A binder for this site must cover a broad patch of oily and aromatic side chains while accommodating the charged and polar groups around it. The target is a VPS9 domain-containing protein from Rotaria sordida, and the starting binder has two helices. All structures and binding changes here are computed predictions, not observations.

Target sequence: MKVNQLRDDPDIDVNARVQLWKETIHVRRKNIREWTTSEIVEEFSRYADPILIFEEVKMTMGIDLRAIVRKQIPVLLDKMVTTPAVITDSPPIQLIRVLCRQFEEFAHHIYCDSALSTPYPTLVIINDLINVYVDFLPIVSTTSPDDGLALLFAISMTTSSQIGNSRQHRTDW

Starting binder: MRRRRERRERRERRERREAMDEFLKKLAILLMLLNKGKLDGDGALELLEEYVKDFEEEYERERR

The two are predicted to dock like this:
């Protein structure tokens, strides 16, 4: 079964992994709707691979999200920021800091530097490692701030809302 | 046992998560529109400010 091969075979080269990822998309999208974040991480460990996450966005949305973030975040920042205090950070971090400063209560919802207090998608940046967390679990990591912000969007678009909606409760309404 | 309060609290946390997911999706779409030239930077800034305010209002409503 192609989903099992993708999970279990560590020696698949990158081109073959991408191809299996594309071929399994319908099965993976269906199962993510019903599974908890913990189950997703265990069964689809390849969601820790940024390349495969970006490929899923390309398949579902028809866009190169990584490239869009790298190109357009500086454009948006140019309209927002004149303060020198954010110039030393990369553009994605500058955007986060500007949003935090301009919208004080918003700040702690998108970025933190320590253990999480919220279940929603968040960047946790400790030293040079940028982690995307959902439901208090690290999903994927990168050292690139551009990739980190793009992965935050990608997880929200492909897995996090489905993670939140895929859990079945026996509570009636 | 206070099972009704616990259900309300779980629902409220889920709704806050959904509010952040919605904001992130809107922001990603805003960047896509910038990339296609269908939105300029001034329009993008205006929408971003609206999206943050919408999130803050929804987040505050769900806290209550």
């Amino acid at each position: 079964m192609k989903v099992n091969q993708l999970r279990d075979d560590p020696d698949i080269d990158v081109n073959a992994r991408v191809q299996l990822w594309k071929e399994t998309i319908h099965v993976r999208r269906k199962n993510i709707r019903e599974w908890t974040t913990s189950e997703i991480v265990e069964e689809f460990s390849r969601y820790a691979d940024p390349i495969l996450i970006f490929e899923e966005v390309k398949m579902t949305m028809g866009i190169d999200l990584r490239a869009i973030v790298r190109k357009q975040i500086p454009v948006l920042l140019d309209k927002m920021v004149t303060t020198p205090a954010v110039i030393t950070d990369s553009p994605p971090i500058q955007l986060i800091r500007v949003l935090c400063r301009q919208f004080e209560e918003f700040a702690h919802h998108i970025y933190c530097d320590s253990a999480l207090s919220t279940p929603y998608p968040t960047l946790v940046i400790i030293n040079d490692l940028i982690n995307v967390y959902v439901d208090f679990l690290p999903i994927v990591s990168t050292t690139s701030p551009d990739d980190g912000l793009a992965l935050l969007f990608a997880i929200s678009m492909t897995t996090s809302s489905q993670i939140g909606n895929s859990r079945q409760h026996r509570t009636d309404w | 046992m206070r099972r009704r309060r616990e259900r309300r609290e779980r629902r409220e946390r889920r709704e806050r998560r959904e509010a952040m997911d919605e904001f992130l999706k809107k922001l990603a779409i805003l960047l896509m529109l910038l990339n296609k030239g269908k939105l300029d930077g001034d329009g993008a800034l205006e929408l971003l400010e609206e999206y943050v305010k919408d999130f803050e209002e929804e987040y505050e409503r769900e806290r209550r």

Target residues are written by letter and number (F153), and binder residues by position. Each trial alters the template, the best design so far.

## Trial 1

What follows from L to T at position 24 and L to K at position 45? The first leucine nestles against P121, L152, F153 and S156, the second against K79 and M80.

The pair is expected to reduce affinity sharply, and no reliable complex emerges. Lost nonpolar packing and a positive charge beside K79 could both contribute.

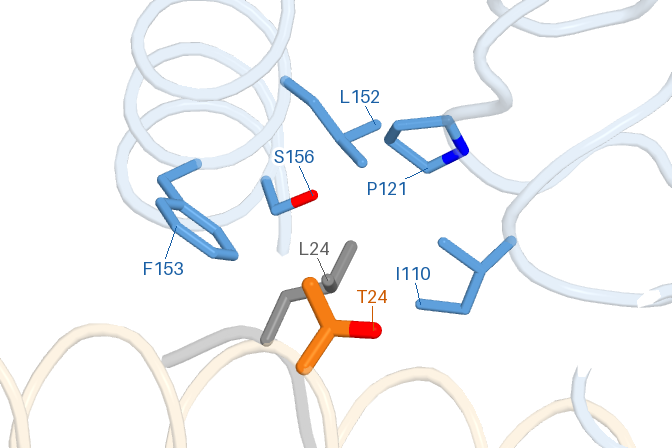
L to T at position 24 beside P121, L152 and F153, with the old side chain gray, the new orange and target residues blue. Each close-up shows one of several predicted models, with close polar atoms joined by dashes; the text counts only contacts that most of the models share.

## Trial 2

How do L to F at position 27 and E to K at position 60 fare? The leucine touches only F153, and the glutamate sits near the like-charged E105.

This variant outperforms in silico and becomes the template. The phenylalanine reaches I73, L76, L95, L149 and F153, while the lysine makes no lasting contact. A better-filled hydrophobic pocket and relief from repulsion are both plausible causes.

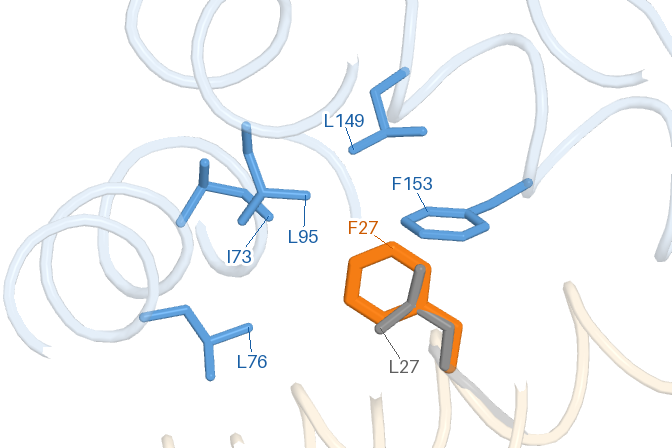
L to F at position 27 among I73, L76, L95, L149 and F153.

## Trial 3

What about R to E at position 13 with D to N at position 42? The arginine grazes P119 and D135, and the aspartate forms a salt bridge with K79.

Predicted affinity holds steady, so the template stays. The glutamate rests on P119 and the asparagine only brushes K79, suggesting that the salt bridge is dispensable.

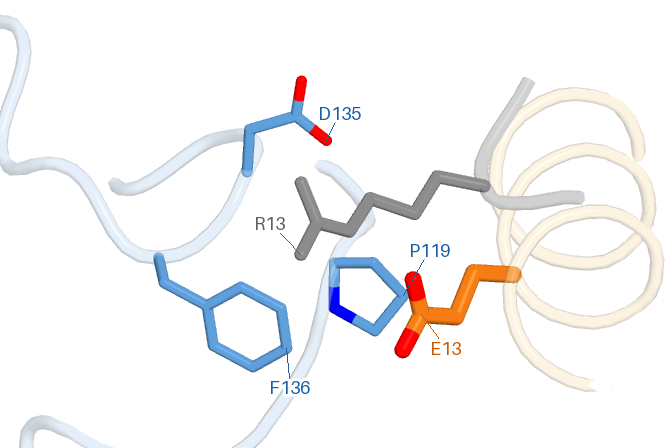
R to E at position 13 near P119, D135 and F136.

## Trial 4

Do R to F at position 13 and R to T at position 17 matter? The first arginine skims P119 and D135; the second contacts P121 and V134 and hydrogen-bonds to T159.

The variant ties with the template in silico and is set aside. The phenylalanine meets P119 and the threonine Y120, which may offset the lost hydrogen bond.

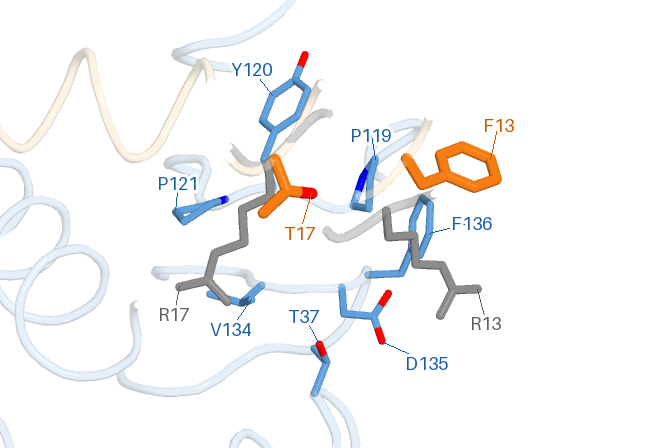
R to F at position 13 and R to T at position 17 near P119, Y120 and P121.

## Trial 5

What comes of R to K at position 10 and E to K at position 22? The arginine touches T36, while the glutamate has no regular partner.

No change in affinity is expected, and neither substitution is kept. Neither lysine engages the target, so these positions probably contribute little.

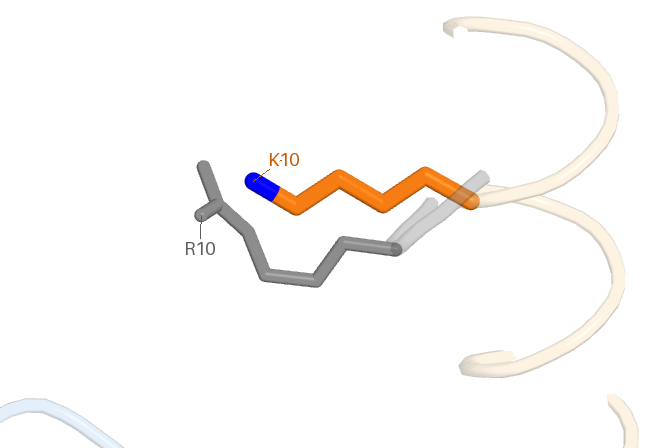
R to K at position 10, with the old binder laid onto the new pose and no target residue close enough to draw.

## Trial 6

Where do I to V at position 29 and E to R at position 49 lead? The isoleucine makes no consistent contact, and the glutamate lies against F103.

The design performs much like the template in silico, which remains. The arginine keeps F103 and hydrogen-bonds to Q102, while the valine stays unengaged. An exposed hydrogen bond may gain little over bonding to water.

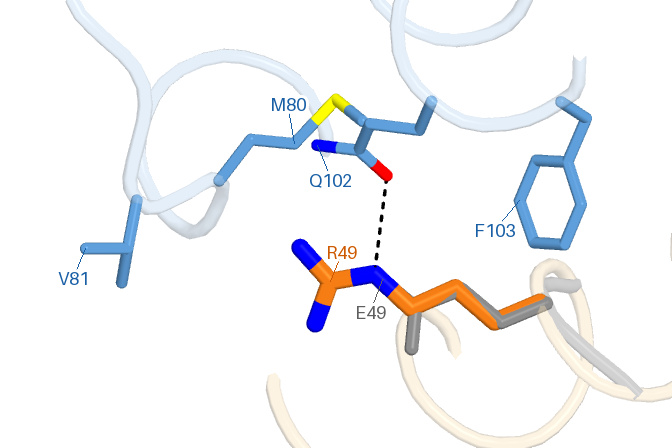
E to R at position 49 near M80, Q102 and F103.

## Trial 7

What happens with E to D at position 18 and F to Y at position 27? The glutamate has no stable partner; the phenylalanine sits among I73, L76, L95, L149 and F153.

This is expected to be a much weaker binder and is dropped. The pose shifts, leaving the tyrosine against only L99 and F153. Since the aspartate also lacks contacts, the likelier cause is a hydroxyl that is costly to bury in an oily pocket.

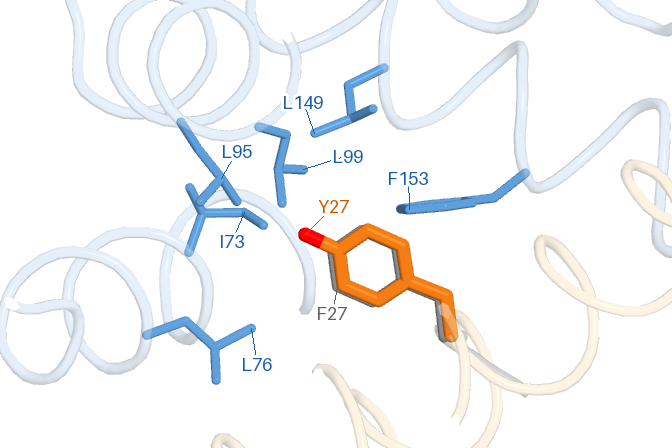
F to Y at position 27 amid I73, L76, L95, L99, L149 and F153.

## Trial 8

How does the binder respond to R to N at position 17 and M to Q at position 20? The arginine contacts P121, V134 and T159, and the methionine lies across H109, I110, Y120 and P121.

It underperforms in silico, so the template stands. The asparagine barely reaches the target, while the glutamine keeps much of the packing and hydrogen-bonds to the backbone of H109 and P121. Those bonds may not repay stripping water from its amide, though neither substitution is tested alone.

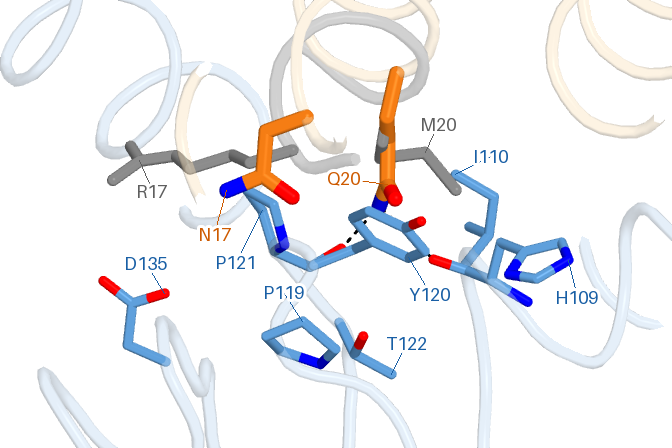
R to N at position 17 and M to Q at position 20 near H109, I110, Y120 and P121.

## Trial 9

What is the effect of R to Q at position 14 and Y to Q at position 59? The arginine has no persistent contact, and the tyrosine leans on E105, H109 and Y120.

Affinity is expected to stay similar, and the template is retained. Position 14 now grazes I163, and position 59 keeps E105 and H109 but loses Y120. New polar contacts from positions 56 and 63 may compensate.

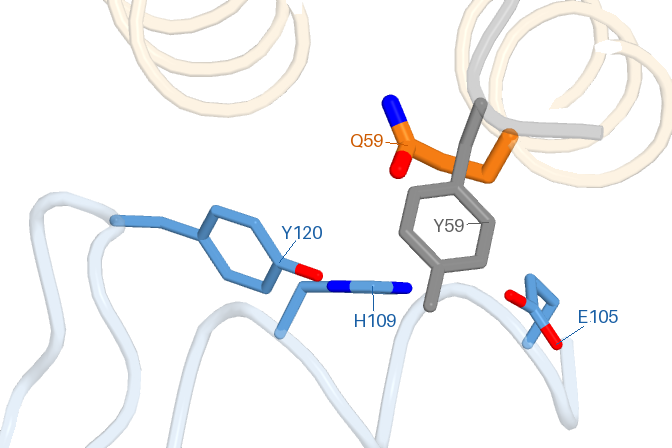
Y to Q at position 59 beside E105, H109 and Y120.

## Trial 10

And R to N at position 2 with M to T at position 20? The arginine is unengaged, whereas the methionine covers H109, I110, Y120 and P121.

The computed outcome is a draw, so neither carries forward. The asparagine finds no partner, and the threonine retains Y120 and P121. Position 20 apparently tolerates a shorter side chain.

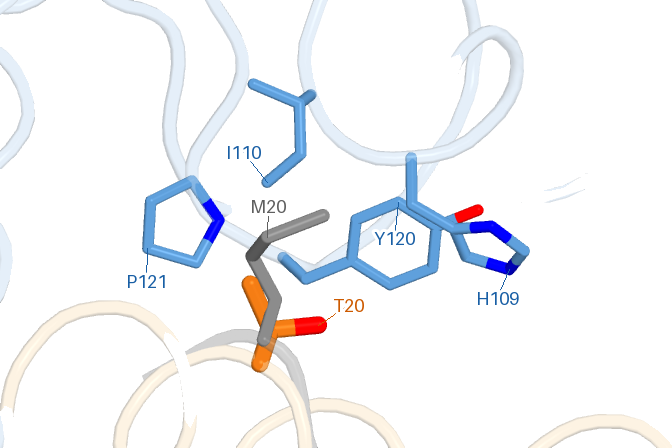
M to T at position 20 near H109, I110, Y120 and P121.

## Trial 11

What do L to Y at position 31 and L to H at position 34 bring? Both leucines touch Q72, the first also I73 and F153, the second L76.

A far weaker binder is expected, and the pair is discarded. The complex cannot be modelled with confidence, perhaps because rigid, partly polar rings fit poorly against this target helix.

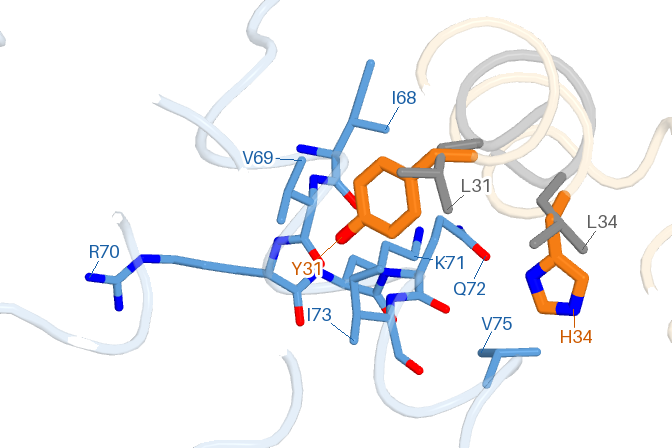
L to Y at position 31 and L to H at position 34 near Q72, I73 and V75, with the variant laid onto the earlier design's pose.

## Trial 12

Is anything altered by R to N at position 2 and E to F at position 22? Neither original residue holds on to the target.

Predicted affinity is essentially unchanged, as is the template. Neither replacement finds a partner, and an aromatic ring presumably needs a surface to cover before it helps.

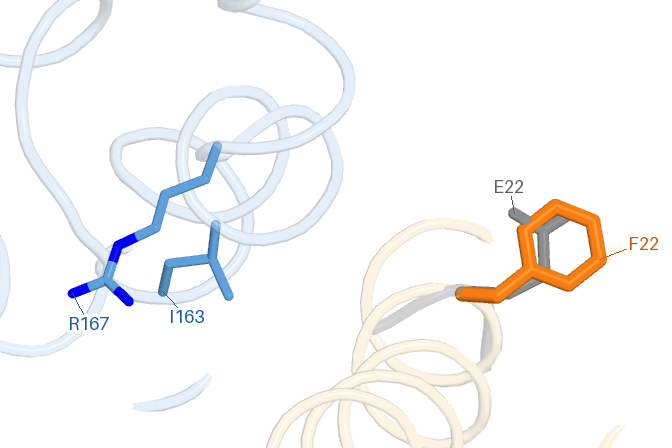
E to F at position 22, with I163 and R167.

## Trial 13

What results from L to I at position 33 and L to P at position 34? Only the second leucine engages the target, at Q72 and L76.

The variant underperforms badly in silico, yields no dependable pose and is abandoned. Proline is the likelier cause, since it lacks the backbone hydrogen that a helix uses for bonding.

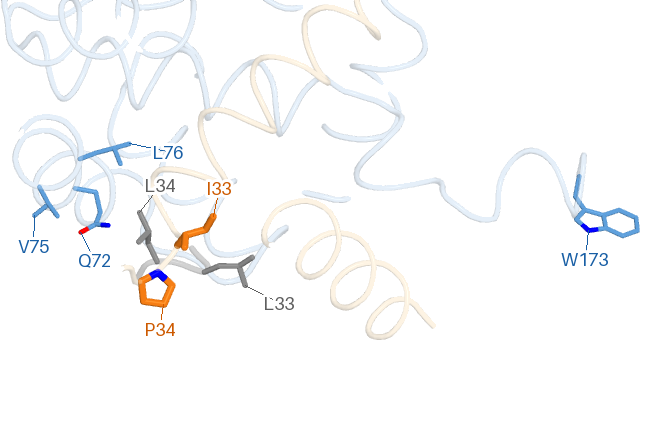
L to I at position 33 and L to P at position 34 near Q72, V75 and L76.

## Trial 14

How do E to F at position 49 and Y to F at position 59 compare with the template? The glutamate touches F103, and the tyrosine E105, H109 and Y120.

Together they are expected to enhance affinity, and they form the new template. Position 49 now spans M80, L99 and F103, while position 59 keeps H109 and Y120. Covering that hydrophobic patch, which arginine did not do, may explain the gain, but the two effects are not separated.

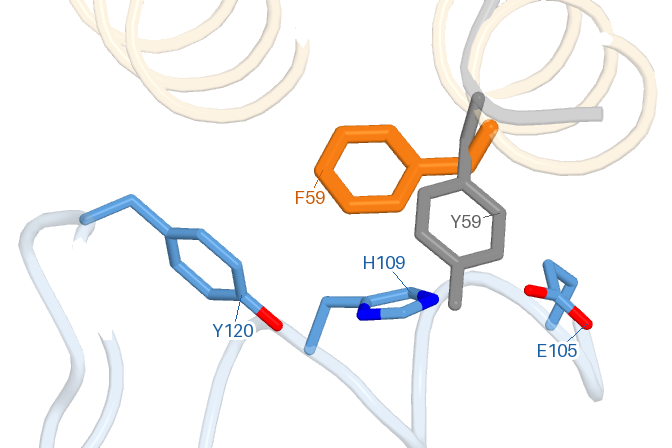
Y to F at position 59 beside E105, H109 and Y120.

## Trial 15

What of R to V at position 17 and L to F at position 24? The arginine contacts Y120 and hydrogen-bonds to T159; the leucine fits against P121, L152, F153 and S156.

Affinity is expected to fall steeply, and the template holds. The valine keeps only Y120. The phenylalanine adds I110, but position 27 loses L149. Because similarly sized threonine was tolerated at position 17, crowding by the ring seems more likely.

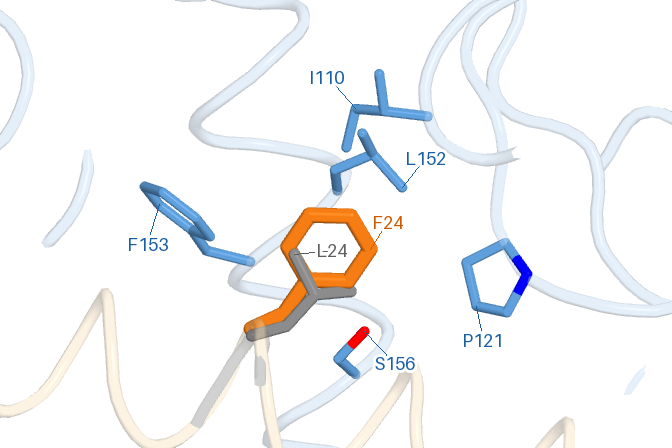
L to F at position 24 among I110, P121, L152, F153 and S156.

## Trial 16

What follows D to N at position 21 and F to Y at position 23? The aspartate hydrogen-bonds to S156, and the phenylalanine rests on F106.

This design falls far behind in silico and is not kept. The asparagine bonds to the S156 backbone, but the tyrosine loses F106. The missing aromatic contact may be responsible, though the lost charge could also matter.

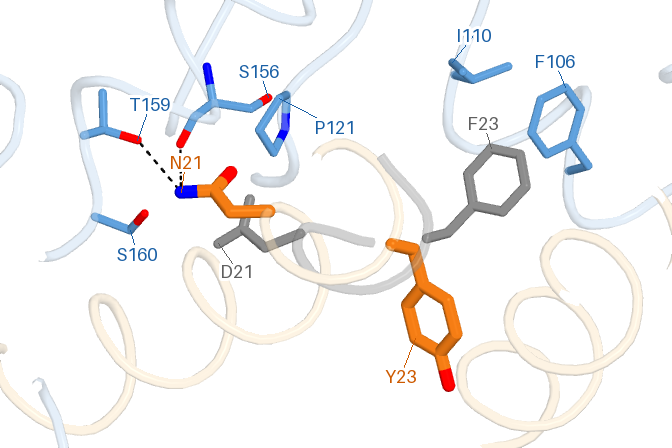
D to N at position 21 and F to Y at position 23 near F106 and S156.

## What the target wants

The best design is the template from trial 14, expected to be a much stronger binder than the start. It carries phenylalanine at positions 27, 49 and 59 and lysine at position 60.

Final binder: MRRRRERRERRERRERREAMDEFLKKFAILLMLLNKGKLDGDGALELLFEYVKDFEEEFKRERR

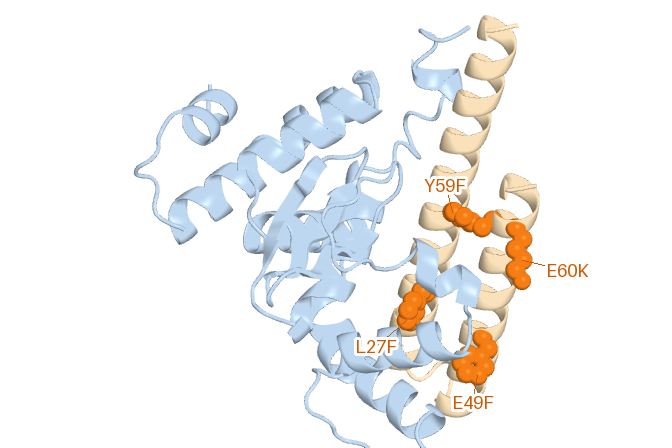
The final complex, with the target pale blue, the binder pale orange and side chains that differ from the start as orange spheres.

The predictions favor a hydrophobic core, though every substitution was tested in a pair. Phenylalanine suits position 27, near L95, L149 and F153, and position 49, over M80, L99 and F103. The preferred designs retain leucine at positions 24, 31, 34 and 45, phenylalanine at position 23 against F106, and aspartate at position 21 beside S156.

Positions 13, 17, 20, 42 and 59 allow some variety, and extra polar contacts alone bring no clear predicted gain. The models argue against tyrosine at position 23 or 27, a larger or more polar side chain at position 24, polar rings at positions 31 and 34, lysine facing K79, and proline within the binding helix.